Biochemist: The target is a TonB C-terminal domain-containing protein from an Acidobacteriota bacterium, possibly just one domain of it: MDVLSDTMGVDFGGYLSRVLHDVRLNWYSLIPEVARPPIMKKGKVTIEFAITKNGGVSGMTLVGPSGDISLDRAAWGGITASNPFPPLPTQFPGQYIALRFHFYYNPDTNELQ

The starting design is an 84-residue minibinder: MKELLLTSPYFKKEGKTLNLWAFKEGDKIIIYVYEKGKDEPKEREKYEIPIDNFEKFKKLVEKLRKEGILRNEDIDDFLEFFNR

How does it sit?

Structural biologist: All structures and binding changes here are computed, not measured in a lab. The binder's strands lie against a target loop, with its Trp21 and Tyr34 on the target's Pro37 and Met40. Binder residues 9 and 10 meet the target's stretch from Asn106 to Leu112, while the binder's second helix offers acidic side chains to the target's His21 and Arg24. Each mutant is compared with the template, the best design so far.

Biochemist: The binder's Leu5, in the first strand, grazes the target's Tyr28. Is binding better after Leu5Lys?

Structural biologist: No, it's predicted to be far worse, with no reliable pose. So little contact hardly explains that; perhaps the leucine supports the binder's own fold.

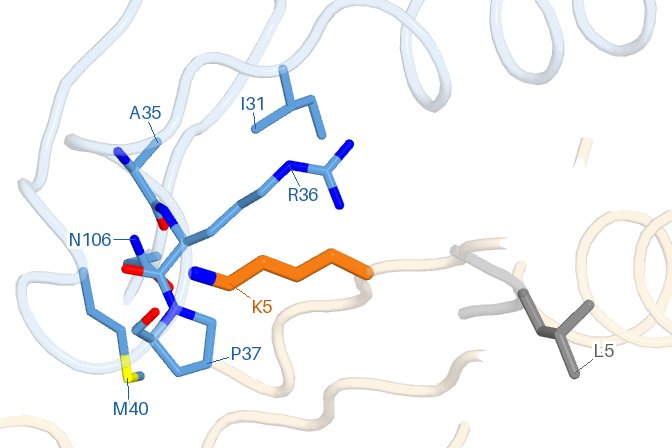
Leu5Lys laid onto the template's pose, with the old side chain gray, the new one orange and target residues, including Ile31, Arg36 and Met40, blue. Dashes in these pictures mark polar contacts in a single prediction; only those that persist from model to model count as bonds in the text.

Biochemist: Take Leu5Ile with Pro9Asn. That loop proline rests on the target's Pro107, Thr109 and Leu112. Does the pair leave binding unchanged?

Structural biologist: No, predicted binding goes down, and the placement is uncertain. Asparagine may loosen the loop, but either mutation could be responsible.

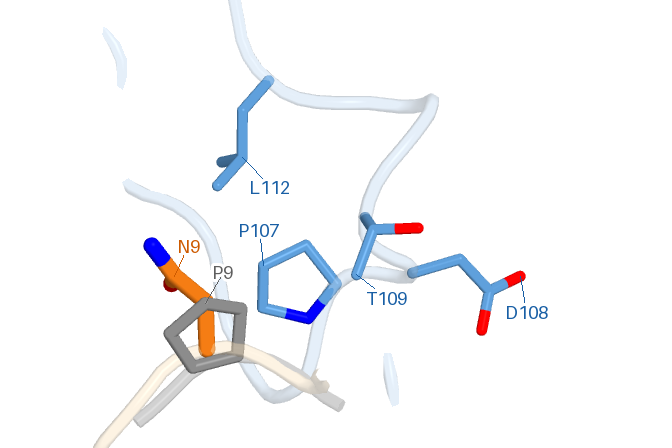
Pro9Asn with the target's Pro107, Thr109 and Leu112.

Biochemist: Would Pro9Leu alone, at that same patch, compromise the binder's hold?

Structural biologist: Yes, the modelled hold weakens, again without a trustworthy pose. Leucine is nonpolar too, so proline's shape and backbone restraint probably matter.

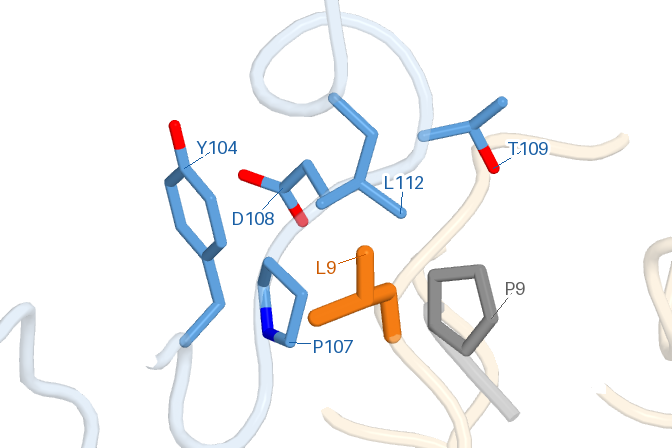
Pro9Leu laid onto the template's pose, near the target's Pro107, Thr109 and Leu112.

Biochemist: Next door, the binder's Tyr10 touches the target's Met40 and Asn106 and pairs backbones with its Pro107 and Thr109. How would you categorise Tyr10Phe?

Structural biologist: Affinity-enhancing, by prediction, so it joins the template. Those contacts stay and another hydrogen bond to Thr109 appears, though the binder's Trp21 leaves the target's Ala35. The ring may settle better without a hydroxyl to accommodate.

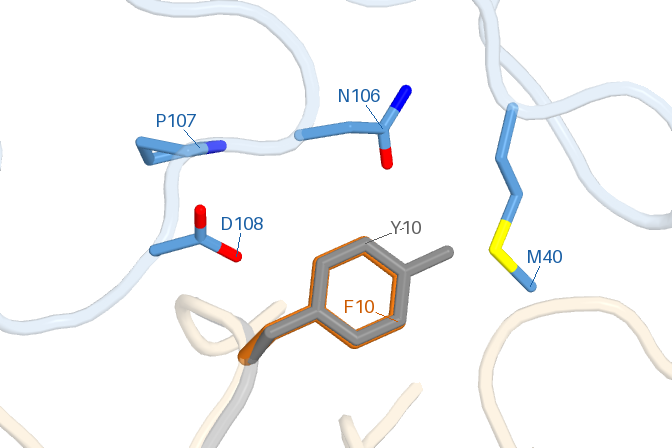
Tyr10Phe with the target's Met40, Asn106, Pro107 and Asp108.

Biochemist: Now Phe10Leu replaces that ring, and Ile75Asn changes a second-helix residue with no steady target contact. Is binding better?

Structural biologist: No, it's computed to be worse. Leu10 loses the target's Met40 and Thr109, and the binder's Trp21 also leaves Met40, although new hydrogen bonds form elsewhere. Leucine may underfill the site, but Asn75 could also unsettle the fold.

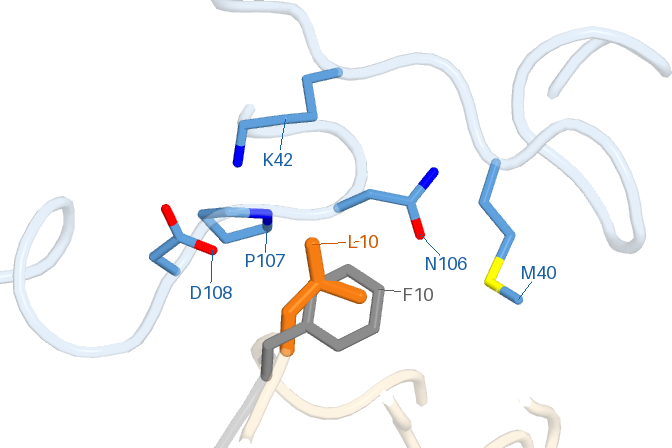
Phe10Leu with the target's Met40, Asn106 and Pro107.

Biochemist: The binder's Leu4 lies on the target's Tyr28, and its Lys36 forms a salt bridge with the target's Asp108. Do Leu4Pro and Lys36Ile leave binding unchanged?

Structural biologist: No, predicted binding falls sharply, and no convincing pose emerges. Proline lacks the backbone NH that strands pair through, and isoleucine cannot make a salt bridge. Either might contribute.

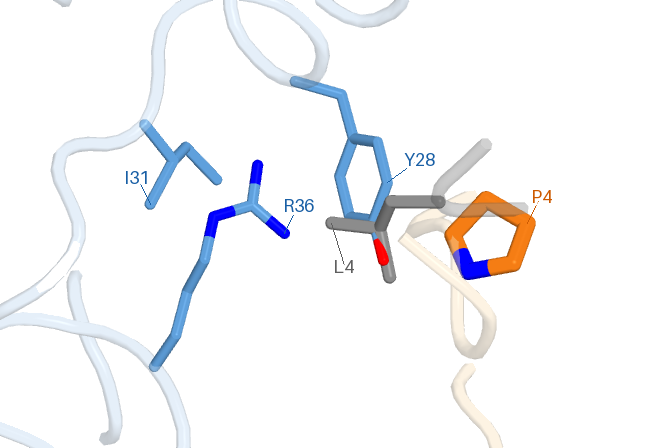
Leu4Pro with the target's Tyr28, Ile31 and Arg36.

Biochemist: The binder's Leu6, also in the first strand, just brushes the target's Tyr28. Would Leu6Tyr compromise the hold?

Structural biologist: Unlikely; the modelled hold tightens, and the template takes Tyr6. It only skims the target's Arg24 and Tyr28, so the contacts don't explain the gain.

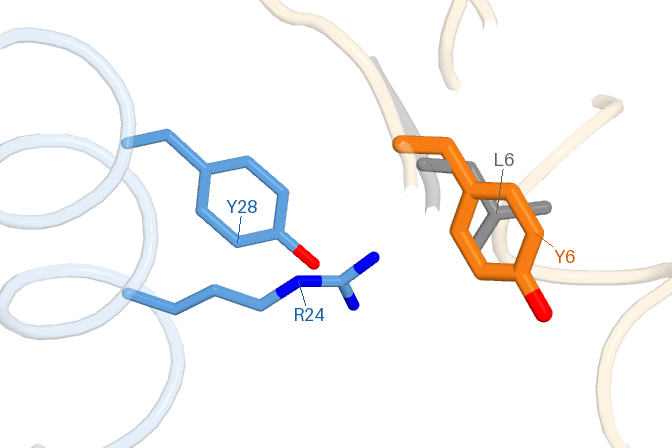
Leu6Tyr with the target's Arg24 and Tyr28.

Biochemist: Categorise Phe10Val with Pro41Phe. Both old residues touch the target's Met40, Pro41 from the fifth strand, and Phe10 also meets its Asn106 and Asp108.

Structural biologist: Affinity-reducing, in the prediction. Phe41 gains a backbone hydrogen bond to the target's Pro38, but the binder's Val10, Trp21 and Tyr34 all miss Met40. As with leucine, a smaller residue 10 may leave the methionine poorly enclosed, though neither mutant isolates that.

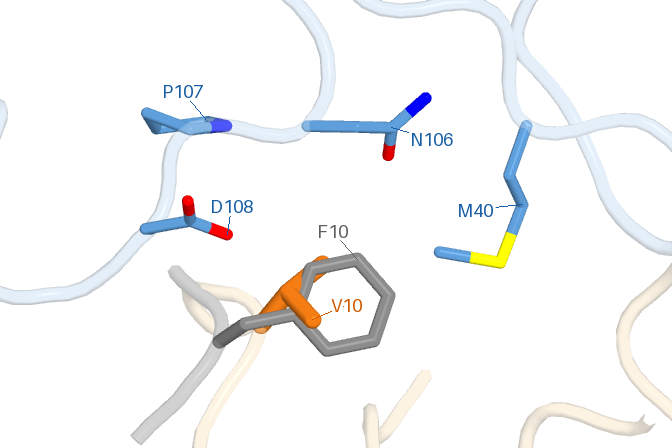
Phe10Val with the target's Met40, Asn106 and Asp108.

Biochemist: Back to the binder's Tyr6, skimming the target's Arg24 and Tyr28. Is binding better after Tyr6Lys?

Structural biologist: No, it's expected to be worse. Lysine puts a positive charge near Arg24, and the two probably repel.

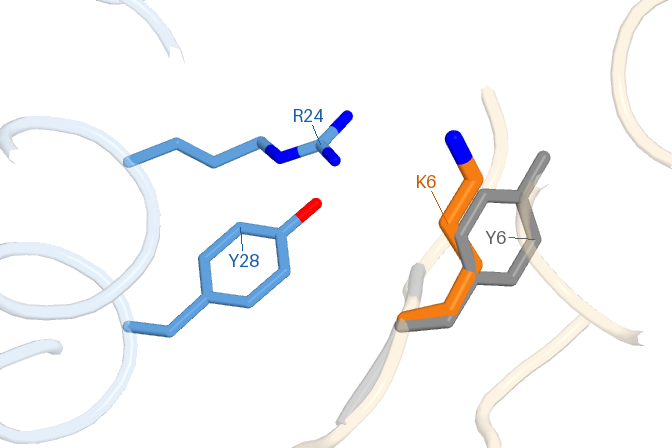
Tyr6Lys with the target's Arg24 and Tyr28.

Biochemist: The binder's Tyr34, in the fourth strand, covers the target's Pro37 and Met40. Does Tyr34Glu leave binding unchanged?

Structural biologist: No, computed binding drops steeply, with no dependable pose. A carboxylate is presumably a poor substitute for a ring on such a nonpolar patch.

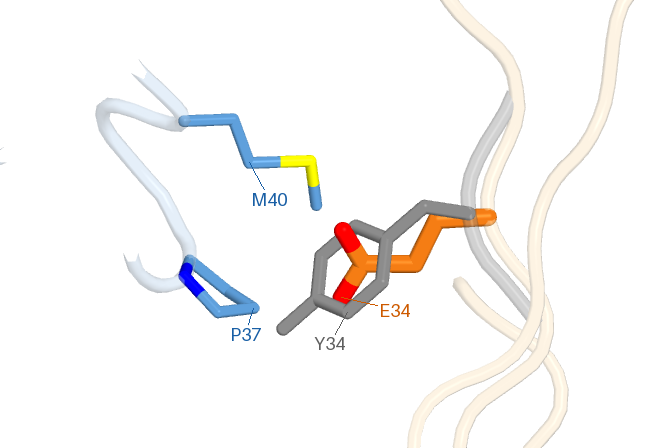
Tyr34Glu laid onto the template's pose, beside the target's Pro37 and Met40.

Biochemist: Would Pro9Leu with Phe10Tyr compromise the hold? The old residues sit against the target's Pro107 and Met40, respectively.

Structural biologist: Yes, the predicted hold is much weaker and the placement unresolved. That fits the earlier single mutants, which favor proline over leucine and phenylalanine over tyrosine here.

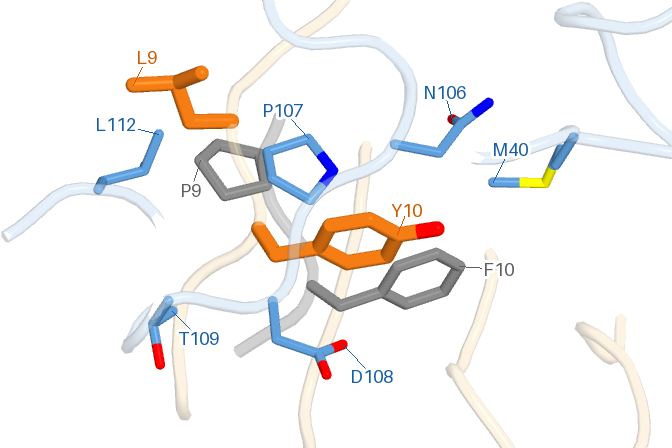
Pro9Leu and Phe10Tyr with the target's Met40, Asn106, Pro107 and Leu112.

Biochemist: Categorise Tyr34Trp, again at the ring over the target's Pro37 and Met40.

Structural biologist: Affinity-reducing, as modelled. Tryptophan keeps both contacts and adds the target's Pro38, while the binder's Phe10 loses the target's Asp108. The extra bulk may shift the fit; touching more need not mean fitting better.

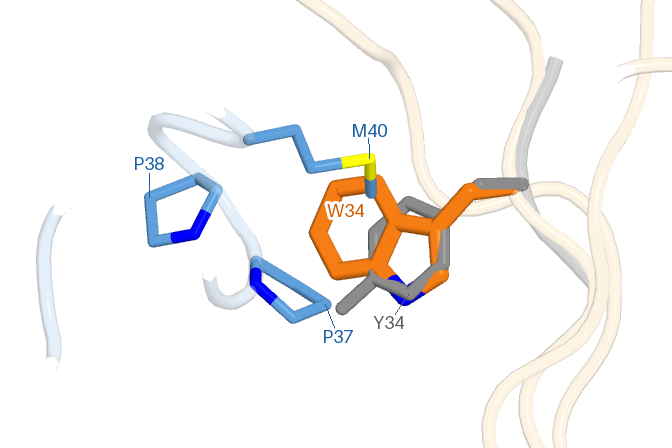
Tyr34Trp with the target's Pro37, Pro38 and Met40.

Biochemist: The binder's Phe23, in the third strand, lightly touches the target's Arg36 and Pro37. Is binding better after Phe23Leu?

Structural biologist: No, the prediction is worse. Leucine grazes only Arg36, suggesting that even light contact between the ring and Pro37 is useful.

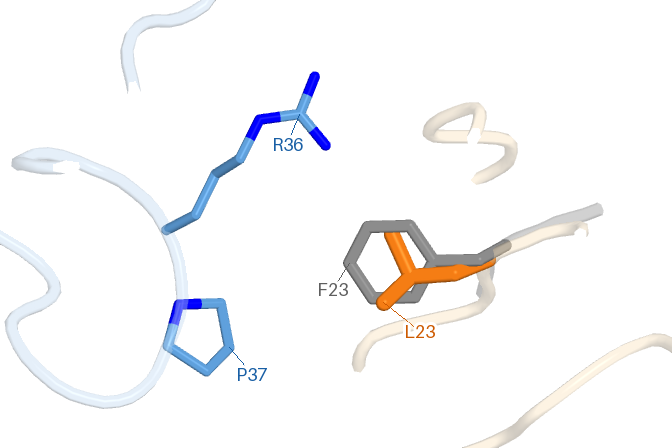
Phe23Leu with the target's Arg36 and Pro37.

Biochemist: Leu4Ile changes the residue on the target's Tyr28, and Phe82Tyr one in the second helix without steady target contact. Is binding unchanged?

Structural biologist: No, predicted binding goes up, and both enter the template. Ile4 keeps Tyr28 and adds the target's Ile31 and Arg36, while Tyr82 stays off the interface. The binder's Phe23 settles onto the target's Pro37, and its Glu80 forms a salt bridge with the target's Arg24. Isoleucine's branched shape suits strands and may help, but the credit can't be divided.

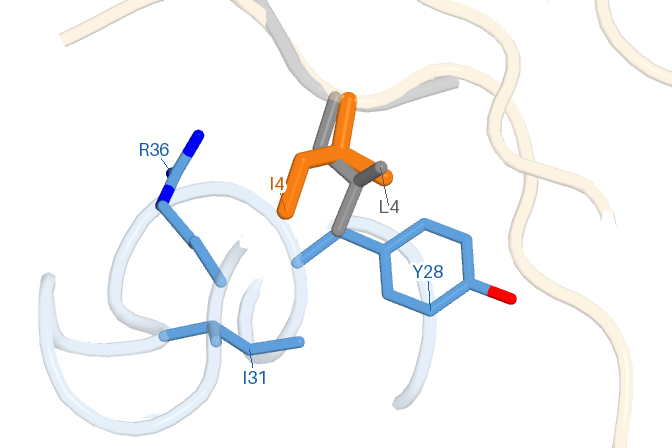
Leu4Ile with the target's Tyr28, Ile31 and Arg36.

Biochemist: Would Pro41Ser with Phe81Ile compromise the hold? Pro41 leans on the target's Met40, and Phe81, in the second helix, makes no lasting target contact.

Structural biologist: Unlikely; the computed hold tightens, and both are carried forward. Ser41 keeps Met40 and makes a backbone hydrogen bond to the target's Pro38, while Ile81 stays clear. The salt bridge from the binder's Lys36 to the target's Asp108 goes, as do Phe10's contact there and Glu80's bond to the target's His21. Replacing proline frees a backbone NH, which may help. Phe41 made the same bond in a weaker mutant, though, so it's no guarantee, and Ile81 may contribute.

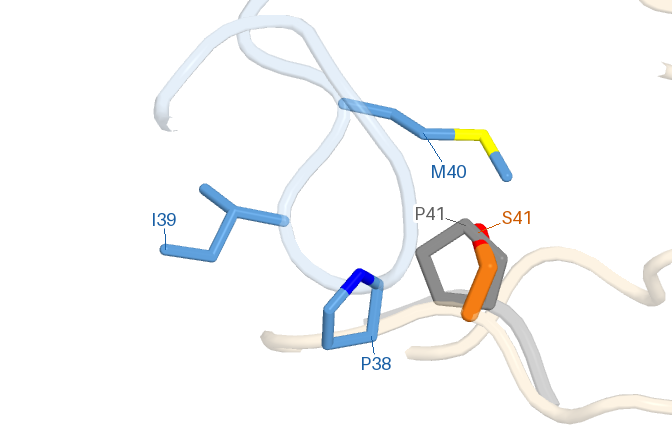
Pro41Ser with the target's Pro38, Ile39 and Met40.

Biochemist: The binder's Phe23 now rests on the target's Pro37. Categorise Phe23Tyr.

Structural biologist: Predicted to be affinity-reducing. Tyrosine hardly reaches Pro37, and the binder's Met1 and Lys2 let go of the target's Arg36, Met1 losing its Glu33 too. The hydroxyl may displace this edge of the interface.

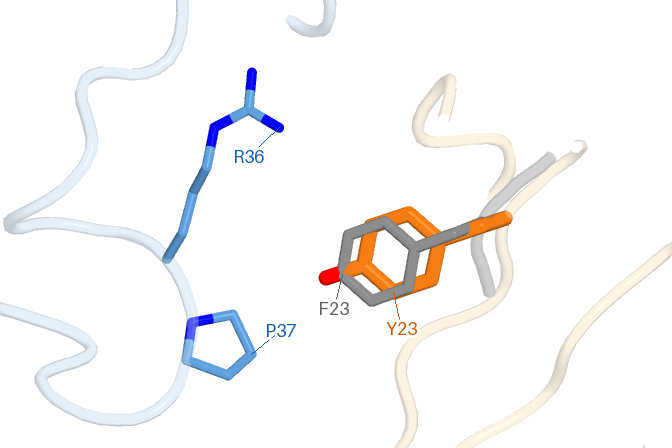
Phe23Tyr with the target's Arg36 and Pro37.

Biochemist: The binder's Tyr34 still spans the target's Pro37 and Met40. Is binding better after Tyr34Leu?

Structural biologist: No, it's modelled as worse. Leucine keeps Pro37 but loses Met40, as do the binder's Asn19 and Ser41. With tryptophan also faring worse, the site seems to suit a ring of tyrosine's size.

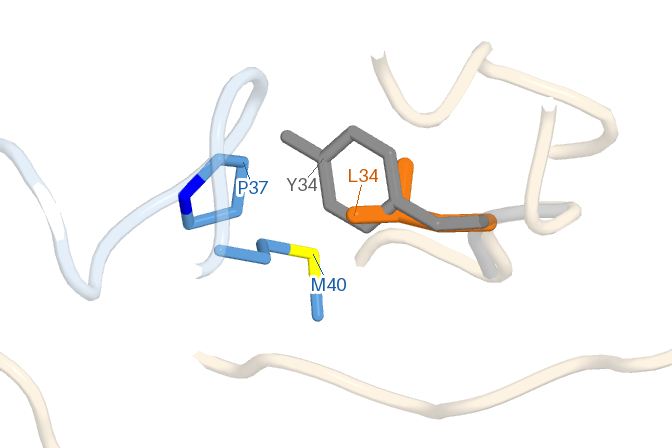
Tyr34Leu with the target's Pro37 and Met40.

Biochemist: The binder's Ile4 touches the target's Tyr28, Ile31 and Arg36, and its terminal Arg84 touches the target's Leu25. Do Ile4Leu and Arg84Thr leave binding unchanged?

Structural biologist: No, predicted binding goes down. Thr84 keeps Leu25, but Leu4 retains only Tyr28, and the binder's Met1 and Lys2 again lose Arg36. That supports isoleucine at position 4, though the threonine's effect isn't separated out.

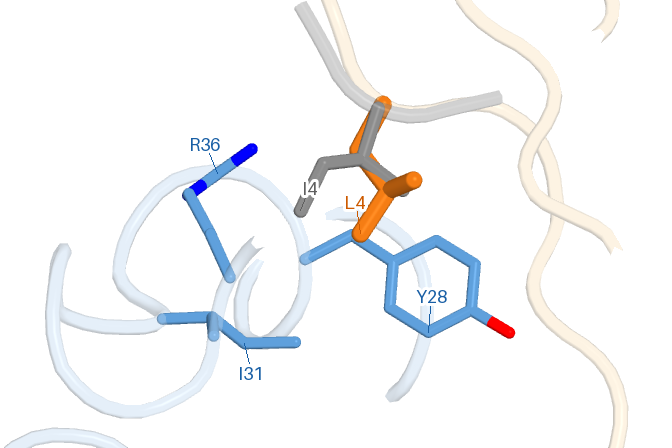
Ile4Leu with the target's Tyr28, Ile31 and Arg36.

Biochemist: Which design comes out best overall?

Structural biologist: The one carrying Leu4Ile, Leu6Tyr, Tyr10Phe, Pro41Ser, Phe81Ile and Phe82Tyr. It's predicted to bind far better than the start, with a confidently modelled interface: MKEILYTSPFFKKEGKTLNLWAFKEGDKIIIYVYEKGKDESKEREKYEIPIDNFEKFKKLVEKLRKEGILRNEDIDDFLEIYNR

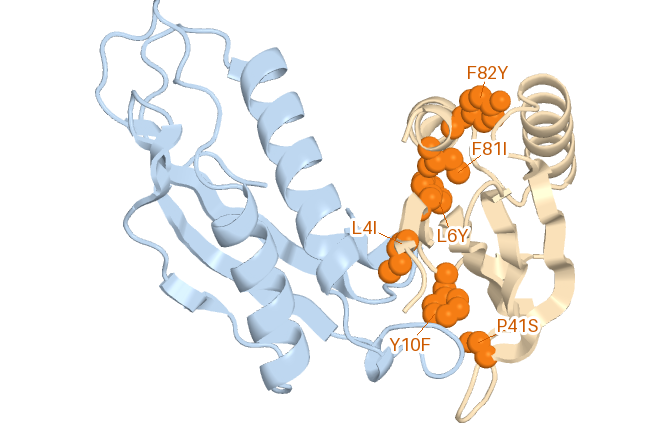
The final complex, with the target pale blue, the binder pale orange and side chains that differ from the start as orange spheres.

Biochemist: So what does this target want from a binder?

Structural biologist: The predictions favor aromatic cover for the target's Pro37 and Met40, from the binder's Phe10, Trp21, Phe23 and Tyr34. They favor Pro9 against the target's Pro107 and Leu112, with residue 10 pairing backbones alongside, and Tyr6 near the target's Arg24. More tentatively, they favor Ile4 across the target's Tyr28, Ile31 and Arg36, and a free backbone NH at binder position 41 for the target's Pro38.

On the binder, they argue against lysine at 5 or 6, replacing Pro9, hydroxyls on rings 10 and 23, shrinking those rings, and making residue 34 charged, smaller or bulkier.